# Mutations in a minibinder against GrlR

The target was the T3SS negative regulator GrlR from Bradyrhizobium.

Target sequence: MMREGTYSAWFKTPKGQGTGIVQLIAGQVCGGDGVLTYSGSYEAQGDRFTAIIRTKRHAPGQPSLFGPDELTLCLEGCCRTIPVTCSGRAAEAPDIPFEAFLLYSSPDNAPPPAPRPAPKFNPEHLPKPFWR

Starting binder sequence: SPPYFNKEDEKLLELVSRILEKGYEKGLITVQQQLSWFRIAMEGHEGIYLALKLFLEKQGDDVPLEKAKELAKSILETGDEESFYKKYGLDIN

Here is the predicted structure of the unmutated complex.
Amino acid sequence: MMREGTYSAWFKTPKGQGTGIVQLIAGQVCGGDGVLTYSGSYEAQGDRFTAIIRTKRHAPGQPSLFGPDELTLCLEGCCRTIPVTCSGRAAEAPDIPFEAFLLYSSPDNAPPPAPRPAPKFNPEHLPKPFWR
Amino acid sequence: SPPYFNKEDEKLLELVSRILEKGYEKGLITVQQQLSWFRIAMEGHEGIYLALKLFLEKQGDDVPLEKAKELAKSILETGDEESFYKKYGLDIN
């Protein structure tokens, strides 16, 4: 049910929203954004999944959507829909709800990569003002 | 579902999300475009239509937003995604 590979992630808390890239391969999660790396594990059962994600800062930039940069997210979600949905909380900020939506970015037939640091996400590479 | 999306918005988001998935899969948009337009769609009801408009503009169909809305609504009403996919090279081989 949960497709292995790379996902574009959109996520939010009451403090704001952000985007990142995550990779789900063989029960392992890796990914990141321009300032944080993500790593951890996931488990899917039917249409549901759970994940435990550790974040760490890898570059200067905006504060995390929770405040602390090093935290553990405990997530549950539904992989039945497109986009995939999930929600949860961080152990270090348990009063801040987190939601995420994942859109599958099918590979150009590349094999799954070995685990590595998350790609740096640079917002200056995004399409900009011409069609906004 | 996001709290600000009703059932109709959920169907619309699913349609546009499938278009963005297929667009990347077929090499018609970059991963940066997929992510950016997905972010726009997640901003709310109007953002979903804007993401579709941006996809169409990338394919050379620079239409007003109102035309993108009419197209999306027509696809949902008729259930005919296949004609859209065929027109823009998104169909399954």

Every structure and binding outcome here was computed, and none was measured.

Trial 1. After E57D, the predicted interface was about as stable as that of the starting design, which remained the incumbent. Neither glutamate nor the shorter aspartate kept a contact with the target from this position in binder helix 3.

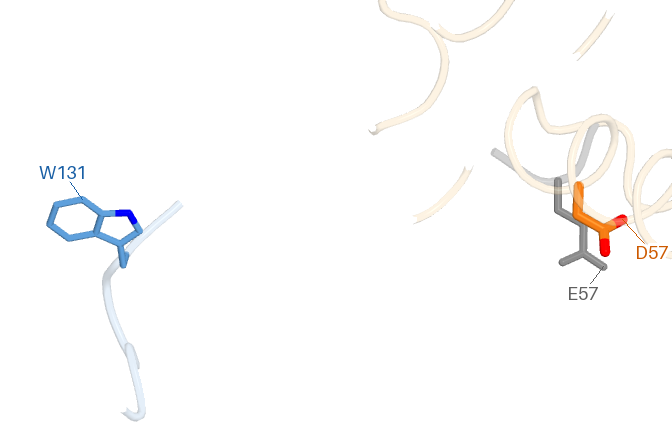
E57D, with the old side chain in gray, the new one in orange and target residue W131 in blue. Here and below, any dashes link polar atoms that lie close in one sampled model; the discussion ignores those that don't recur across predictions.

Trial 2. The M42V variant was predicted to bind worse than the incumbent and was dropped. In binder helix 2, both methionine and valine lay against target W10 and F101. The longer, more flexible methionine probably fitted these aromatic rings more closely.

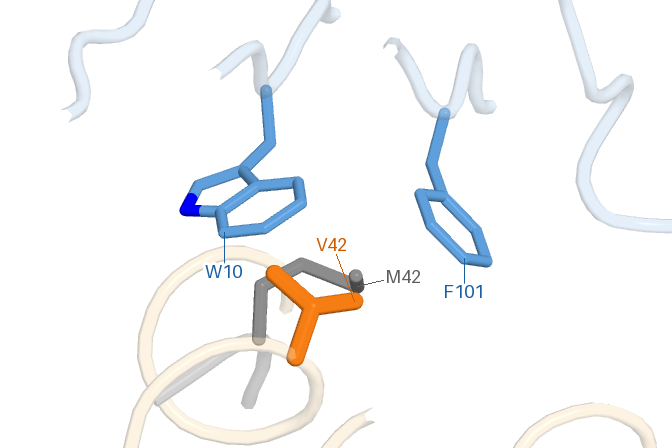
M42V with target W10 and F101.

Trial 3. E14K made predicted binding far worse. E14, in binder helix 1, had only grazed target T81 and I82, yet the lysine variant could not be placed reliably on the target. The charge reversal may have mattered, but such light contacts did not explain the loss.

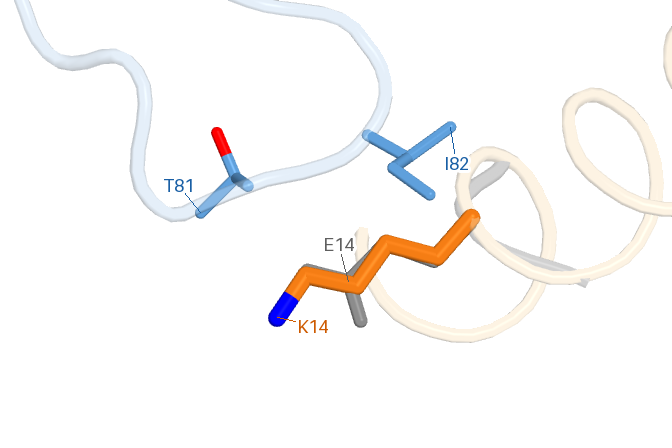
E14K overlaid on the incumbent's pose, with target T81 and I82.

Trial 4. The computed outcome of Q32E/L35K/L54E/G60M was a large loss, with no dependable pose. Of these binder residues, only L35 in helix 2 had held steady contacts, against target S8 and T19. Burying a charged lysine there could have been costly, although L54E might also have disturbed the binder's own fold.

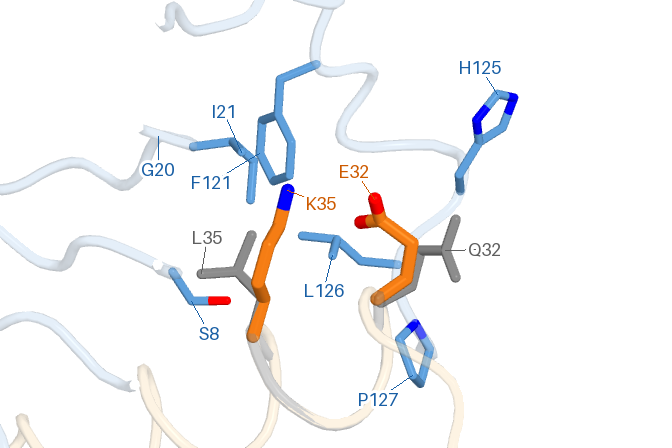
L35K and Q32E overlaid on the incumbent's pose, with target residues including S8, I21 and F121.

Trial 5. For E14R, the predicted change in binding was a large decrease. Where glutamate had only brushed target T81 and I82, arginine lay against T81 and hydrogen-bonded to it and to the target's P83 backbone. However, the binder shifted, its P2 leaving target F101 and its E25 leaving target S106. New hydrogen bonds thus did not guarantee a better interface.

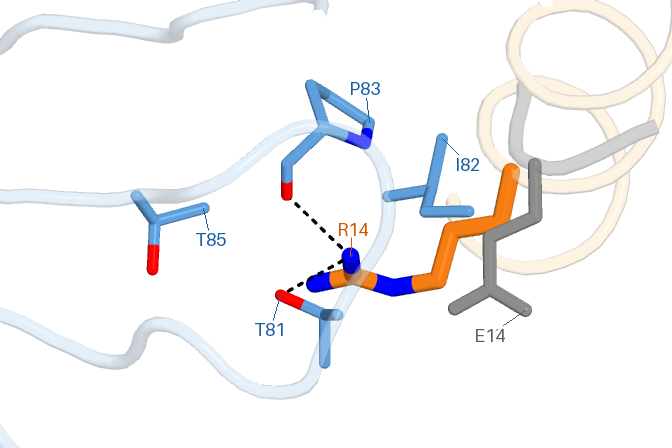
E14R with target T81, I82, P83 and T85.

Trial 6. After E43Q, the modelled interface was more stable, and the variant became the incumbent. E43, in binder helix 2, had scarcely reached target Q17, whereas glutamine hydrogen-bonded to it and rested on target F121. The pose shifted, and binder R39 and I40 also met F121. A neutral amide can both donate and accept hydrogen bonds, and it probably suited this aromatic neighborhood better than a carboxylate.

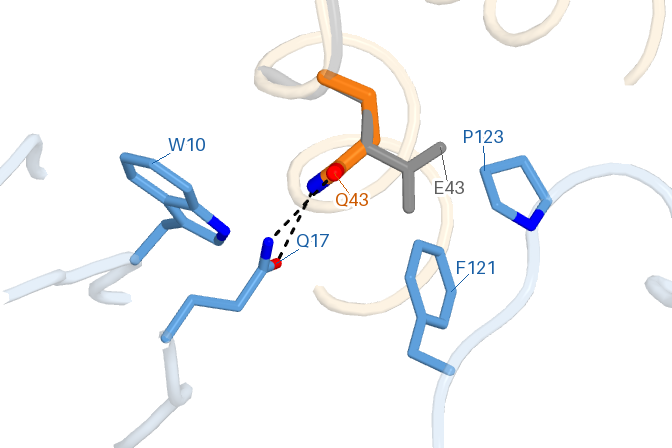
E43Q with target Q17 and F121, the earlier binder overlaid on the new pose.

Trial 7. The V31L variant was predicted to bind better than the incumbent and replaced it, carrying E43Q along. In binder helix 2, valine had only skimmed target S8, I21 and S105, while leucine packed against target I21 and P111. Its longer nonpolar reach was the likely benefit. As the pose shifted, binder P3 met target W10, and binder R39 and I40 left target F121.

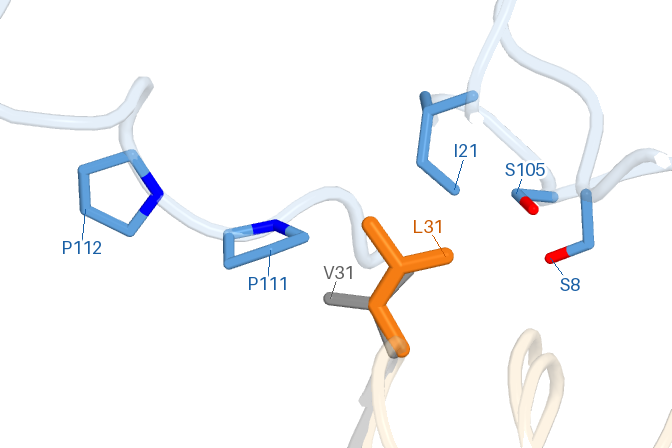
V31L with target S8, I21, S105, P111 and P112.

Trial 8. P2F left predicted binding about the same and was not kept. In the binder's N-terminal loop, proline had lightly touched target K12 and E99, whereas phenylalanine lay against target P83, T85 and F101. The contacts did not explain why this added packing brought no gain.

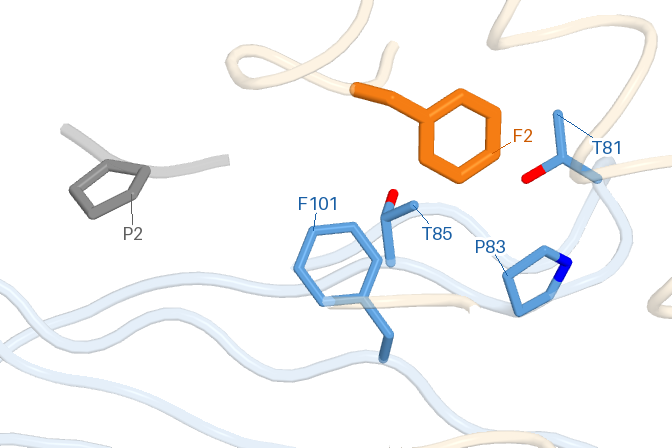
P2F with target P83, T85 and F101, the earlier binder overlaid on the new pose.

Trial 9. The expected effect of Y24S/L31W/L35E/F38I on binding was a large loss, and no reliable pose emerged. All four binder positions had been engaged: Y24 with target S105, N109 and A110, L31 with target I21 and P111, L35 with target S8 and T19, and F38 with target W10, P83, F101, L102 and L103. Lost aromatic packing, added bulk or a buried charge could each have contributed.

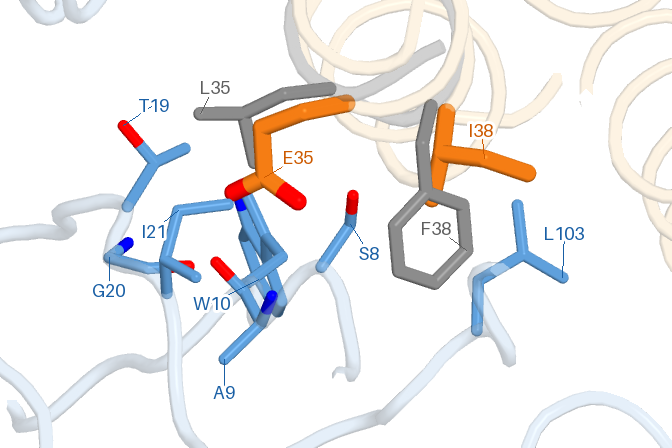
F38I and L35E overlaid on the incumbent's pose, with target residues including S8, W10, T19 and L103.

Trial 10. For P2F/Y24M/S36E/R39A, predicted binding increased, and all four mutations passed into the new incumbent. In a shifted pose, binder F2 had no lasting contact. In helix 1, M24 kept tyrosine's contact with target S105 but lost the packing and hydrogen bonds at target N109 and A110. In helix 2, E36 gave up serine's contact with target P127, and A39 only grazed target W10 and T19, where arginine had packed against both and against target P129. These sparser contacts did not explain the gain, and no single mutation could be credited.

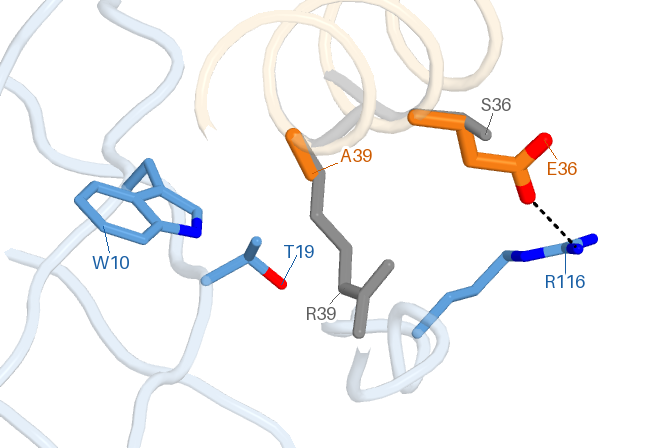
R39A and S36E with target W10, T19 and R116, the earlier binder overlaid on the new pose.

Trial 11. After L35K/F38V/Q43S/E46A, the predicted interface was far less stable, with no trustworthy pose. Binder E46 had hardly touched target L126, but the other mutations replaced L35 against target S8 and T19, F38 in its hydrophobic patch, and Q43 with its hydrogen bond to target Q17. Altering so much of helix 2's contact face probably caused the loss.

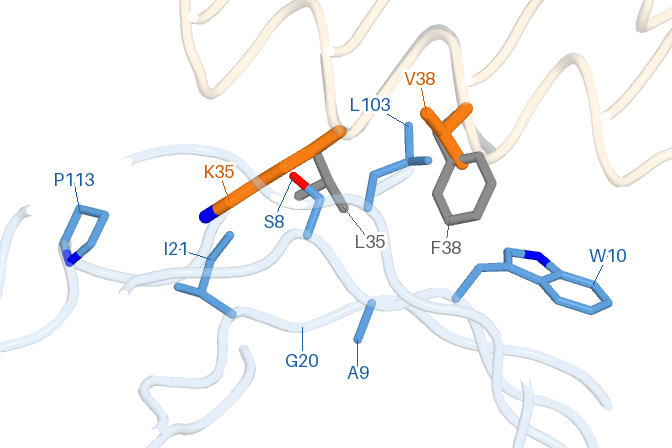
L35K and F38V overlaid on the incumbent's pose, with target residues including S8, W10 and L103.

Trial 12. According to the prediction, F2V/L13M/F38K/E66R bound far worse than the incumbent. Binder V2 gained target T81, M13 added target I82 and L103 to leucine's contact with P83, and binder position 66 still had no steady partner. K38 hydrogen-bonded to target S8 but kept only L103 of phenylalanine's partners. The pose moved, and binder E21 lost its salt bridge to target R3. A charge in the hydrophobic patch was a likely cause, though it was not tested alone.

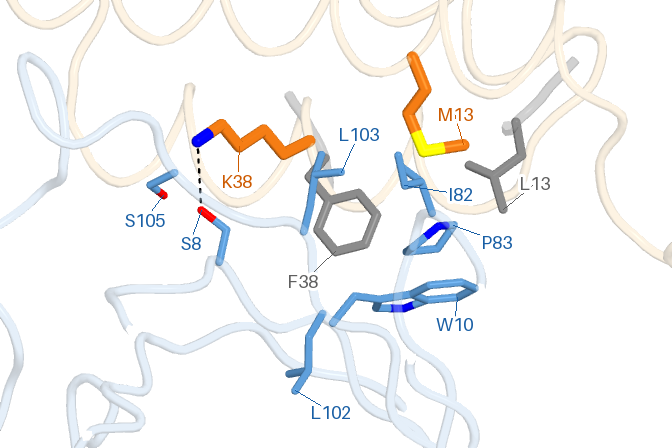
F38K and L13M with target residues including S8, W10, I82, P83 and L103.

Trial 13. F38V alone made predicted binding worse. The phenylalanine ring had spanned target W10, P83, F101, L102 and L103, while valine reached only L103. Binder L35 picked up target I21, but this did not compensate. Position 38 appeared to need size as well as hydrophobicity.

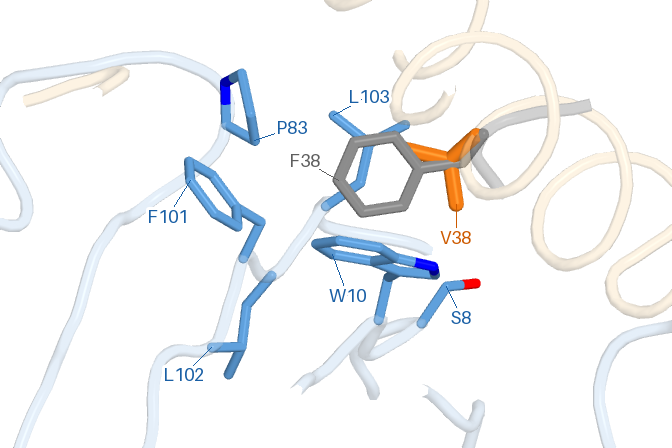
F38V with target S8, W10, P83, F101, L102 and L103.

Trial 14. The computed outcome of E14L was a large loss. Leucine, like glutamate, only brushed target I82, but the pose shifted, and binder E21 lost its packing against target L103 and Y104 and its hydrogen bond to the Y104 backbone. Since neutral and positive replacements both fared badly, the glutamate itself probably mattered, perhaps through longer-range electrostatics or an effect on helix 1.

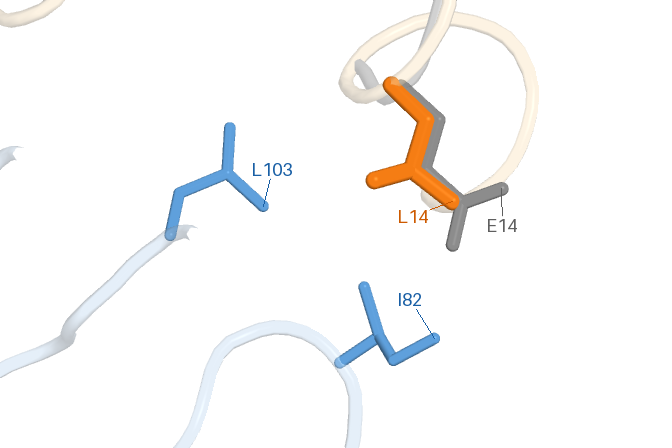
E14L with target I82 and L103, the earlier binder overlaid on the new pose.

Trial 15. For F2Y/L20H/Q32F/Q43N, predicted binding decreased. Binder Y2 gained target T85 and F101, and F32 lay against target R116 as glutamine had. However, H20 in helix 1 hardly reached leucine's partner, target L103, and the shorter N43 kept the hydrogen bond to target Q17 but lost target F121 and L126. Either loss of packing could have been responsible.

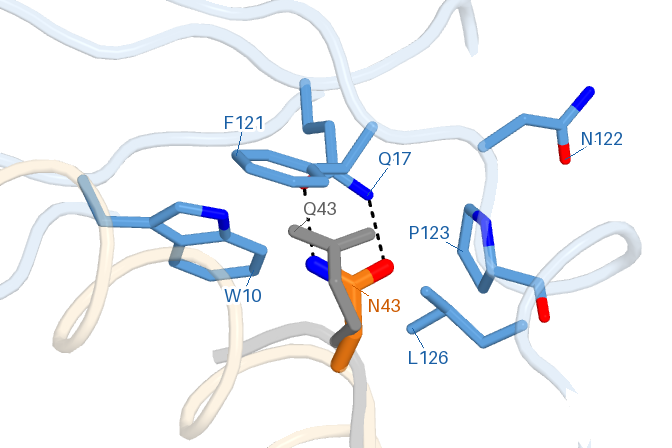
Q43N with target residues including Q17, F121 and L126.

Trial 16. After F2W/P3L/M24Y/M42E, the modelled interface was far less stable, and the binder's placement was uncertain. Binder F2 and P3 had held no steady contacts, and M24Y restored the original residue beside target S105. M42E was the likeliest culprit, because it put a charge where methionine had met target W10 and F101, but it was not isolated.

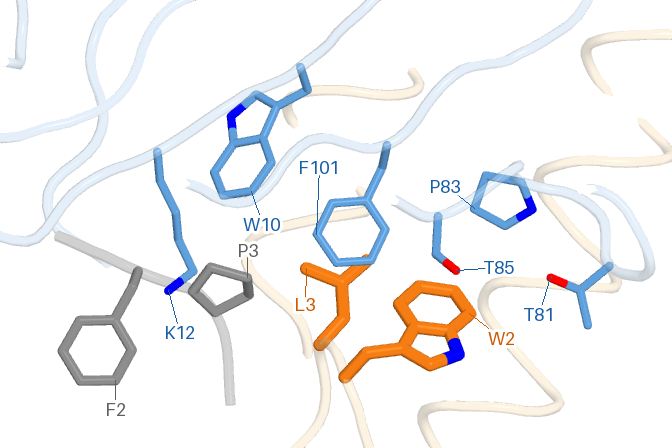
F2W and P3L overlaid on the incumbent's pose, with target residues including W10, P83 and F101.

Trial 17. F38P made predicted binding far worse. Proline kept target F101 and L103 but lost W10, P83 and L102. The hydrogen bonds from binder Q34 to target S8 and from binder Q43 to target Q17 also disappeared. Proline lacks the backbone NH that a helix relies on, so it may have distorted helix 2 as well as removing the aromatic ring.

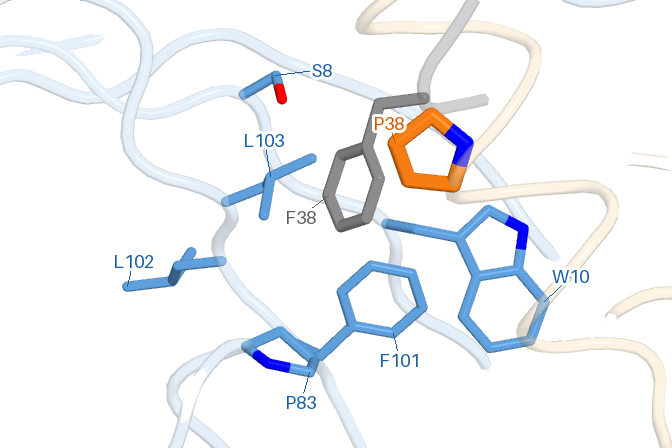
F38P with target S8, W10, P83, F101, L102 and L103.

Trial 18. The expected effect of S17T/R18L/L35M/Q43F on binding was a loss. Binder S17 and R18 had both rested on target I82. T17 met target P83 and L103 instead, and L18 only grazed I82. Binder M35 kept target T19 but traded S8 for G20 and I21, while F43 touched target Q17 without the hydrogen bond or the packing against F121 and L126. Binder E21 also lost its hydrogen bond to the target's Y104 backbone. The lost polar contacts may have outweighed the new packing.

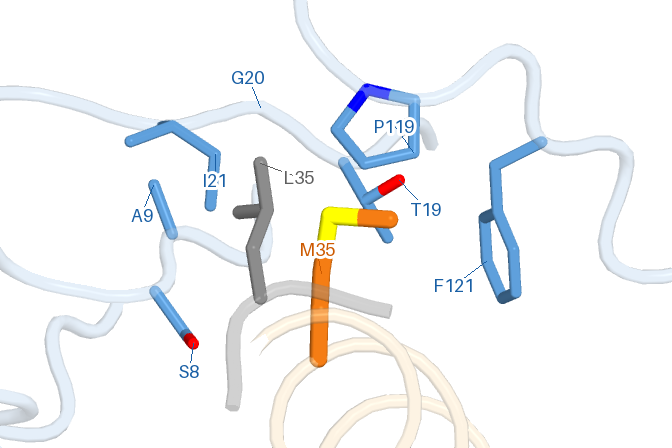
L35M with target residues including S8, T19, G20 and I21.

The best design came from trial 10. It carried P2F/Y24M/V31L/S36E/R39A/E43Q and was predicted to bind far better than the start, with a confidently modelled interface.

Final binder sequence: SFPYFNKEDEKLLELVSRILEKGMEKGLITLQQQLEWFAIAMQGHEGIYLALKLFLEKQGDDVPLEKAKELAKSILETGDEESFYKKYGLDIN

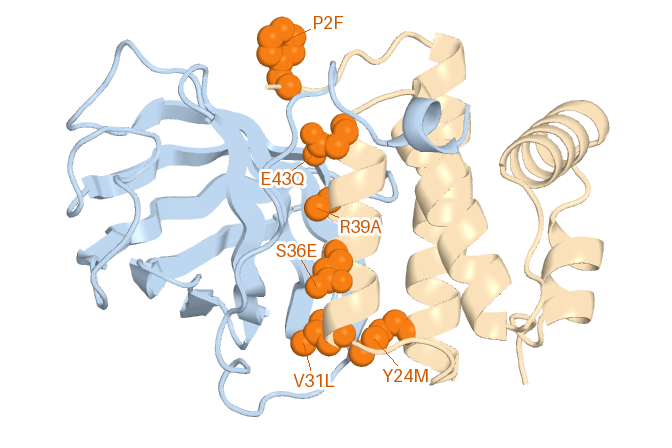
The final complex, with the target in pale blue, the binder in pale orange and the side chains that differ from the start as orange spheres.

The predictions favored a binder that laid nonpolar side chains from helix 2 across the target's strands: a large aromatic F38 on target W10, P83 and F101 to L103, a flexible M42 on target W10 and F101, and L31 reaching target I21. Binder L35 covered target S8 and T19, though it was changed only alongside other residues. At binder position 43 they favored glutamine, which both hydrogen-bonded to target Q17 and reached target F121 and L126.

In helix 1, the favored design set L13, S17 and R18 against target I82 or P83, L20 against target L103, and E21 in a salt bridge with target R3. Helix 2 added hydrogen bonds from Q34 to target S8, S105 and the Y104 backbone. E21 and Q34 were never mutated, so their importance was inferred from contacts alone.

The predictions disfavored replacing binder E14 despite its light contacts, shrinking F38 or M42, and putting proline at position 38. Charges at binder positions 35, 38 and 42 appeared only in far worse variants, although always together with other mutations.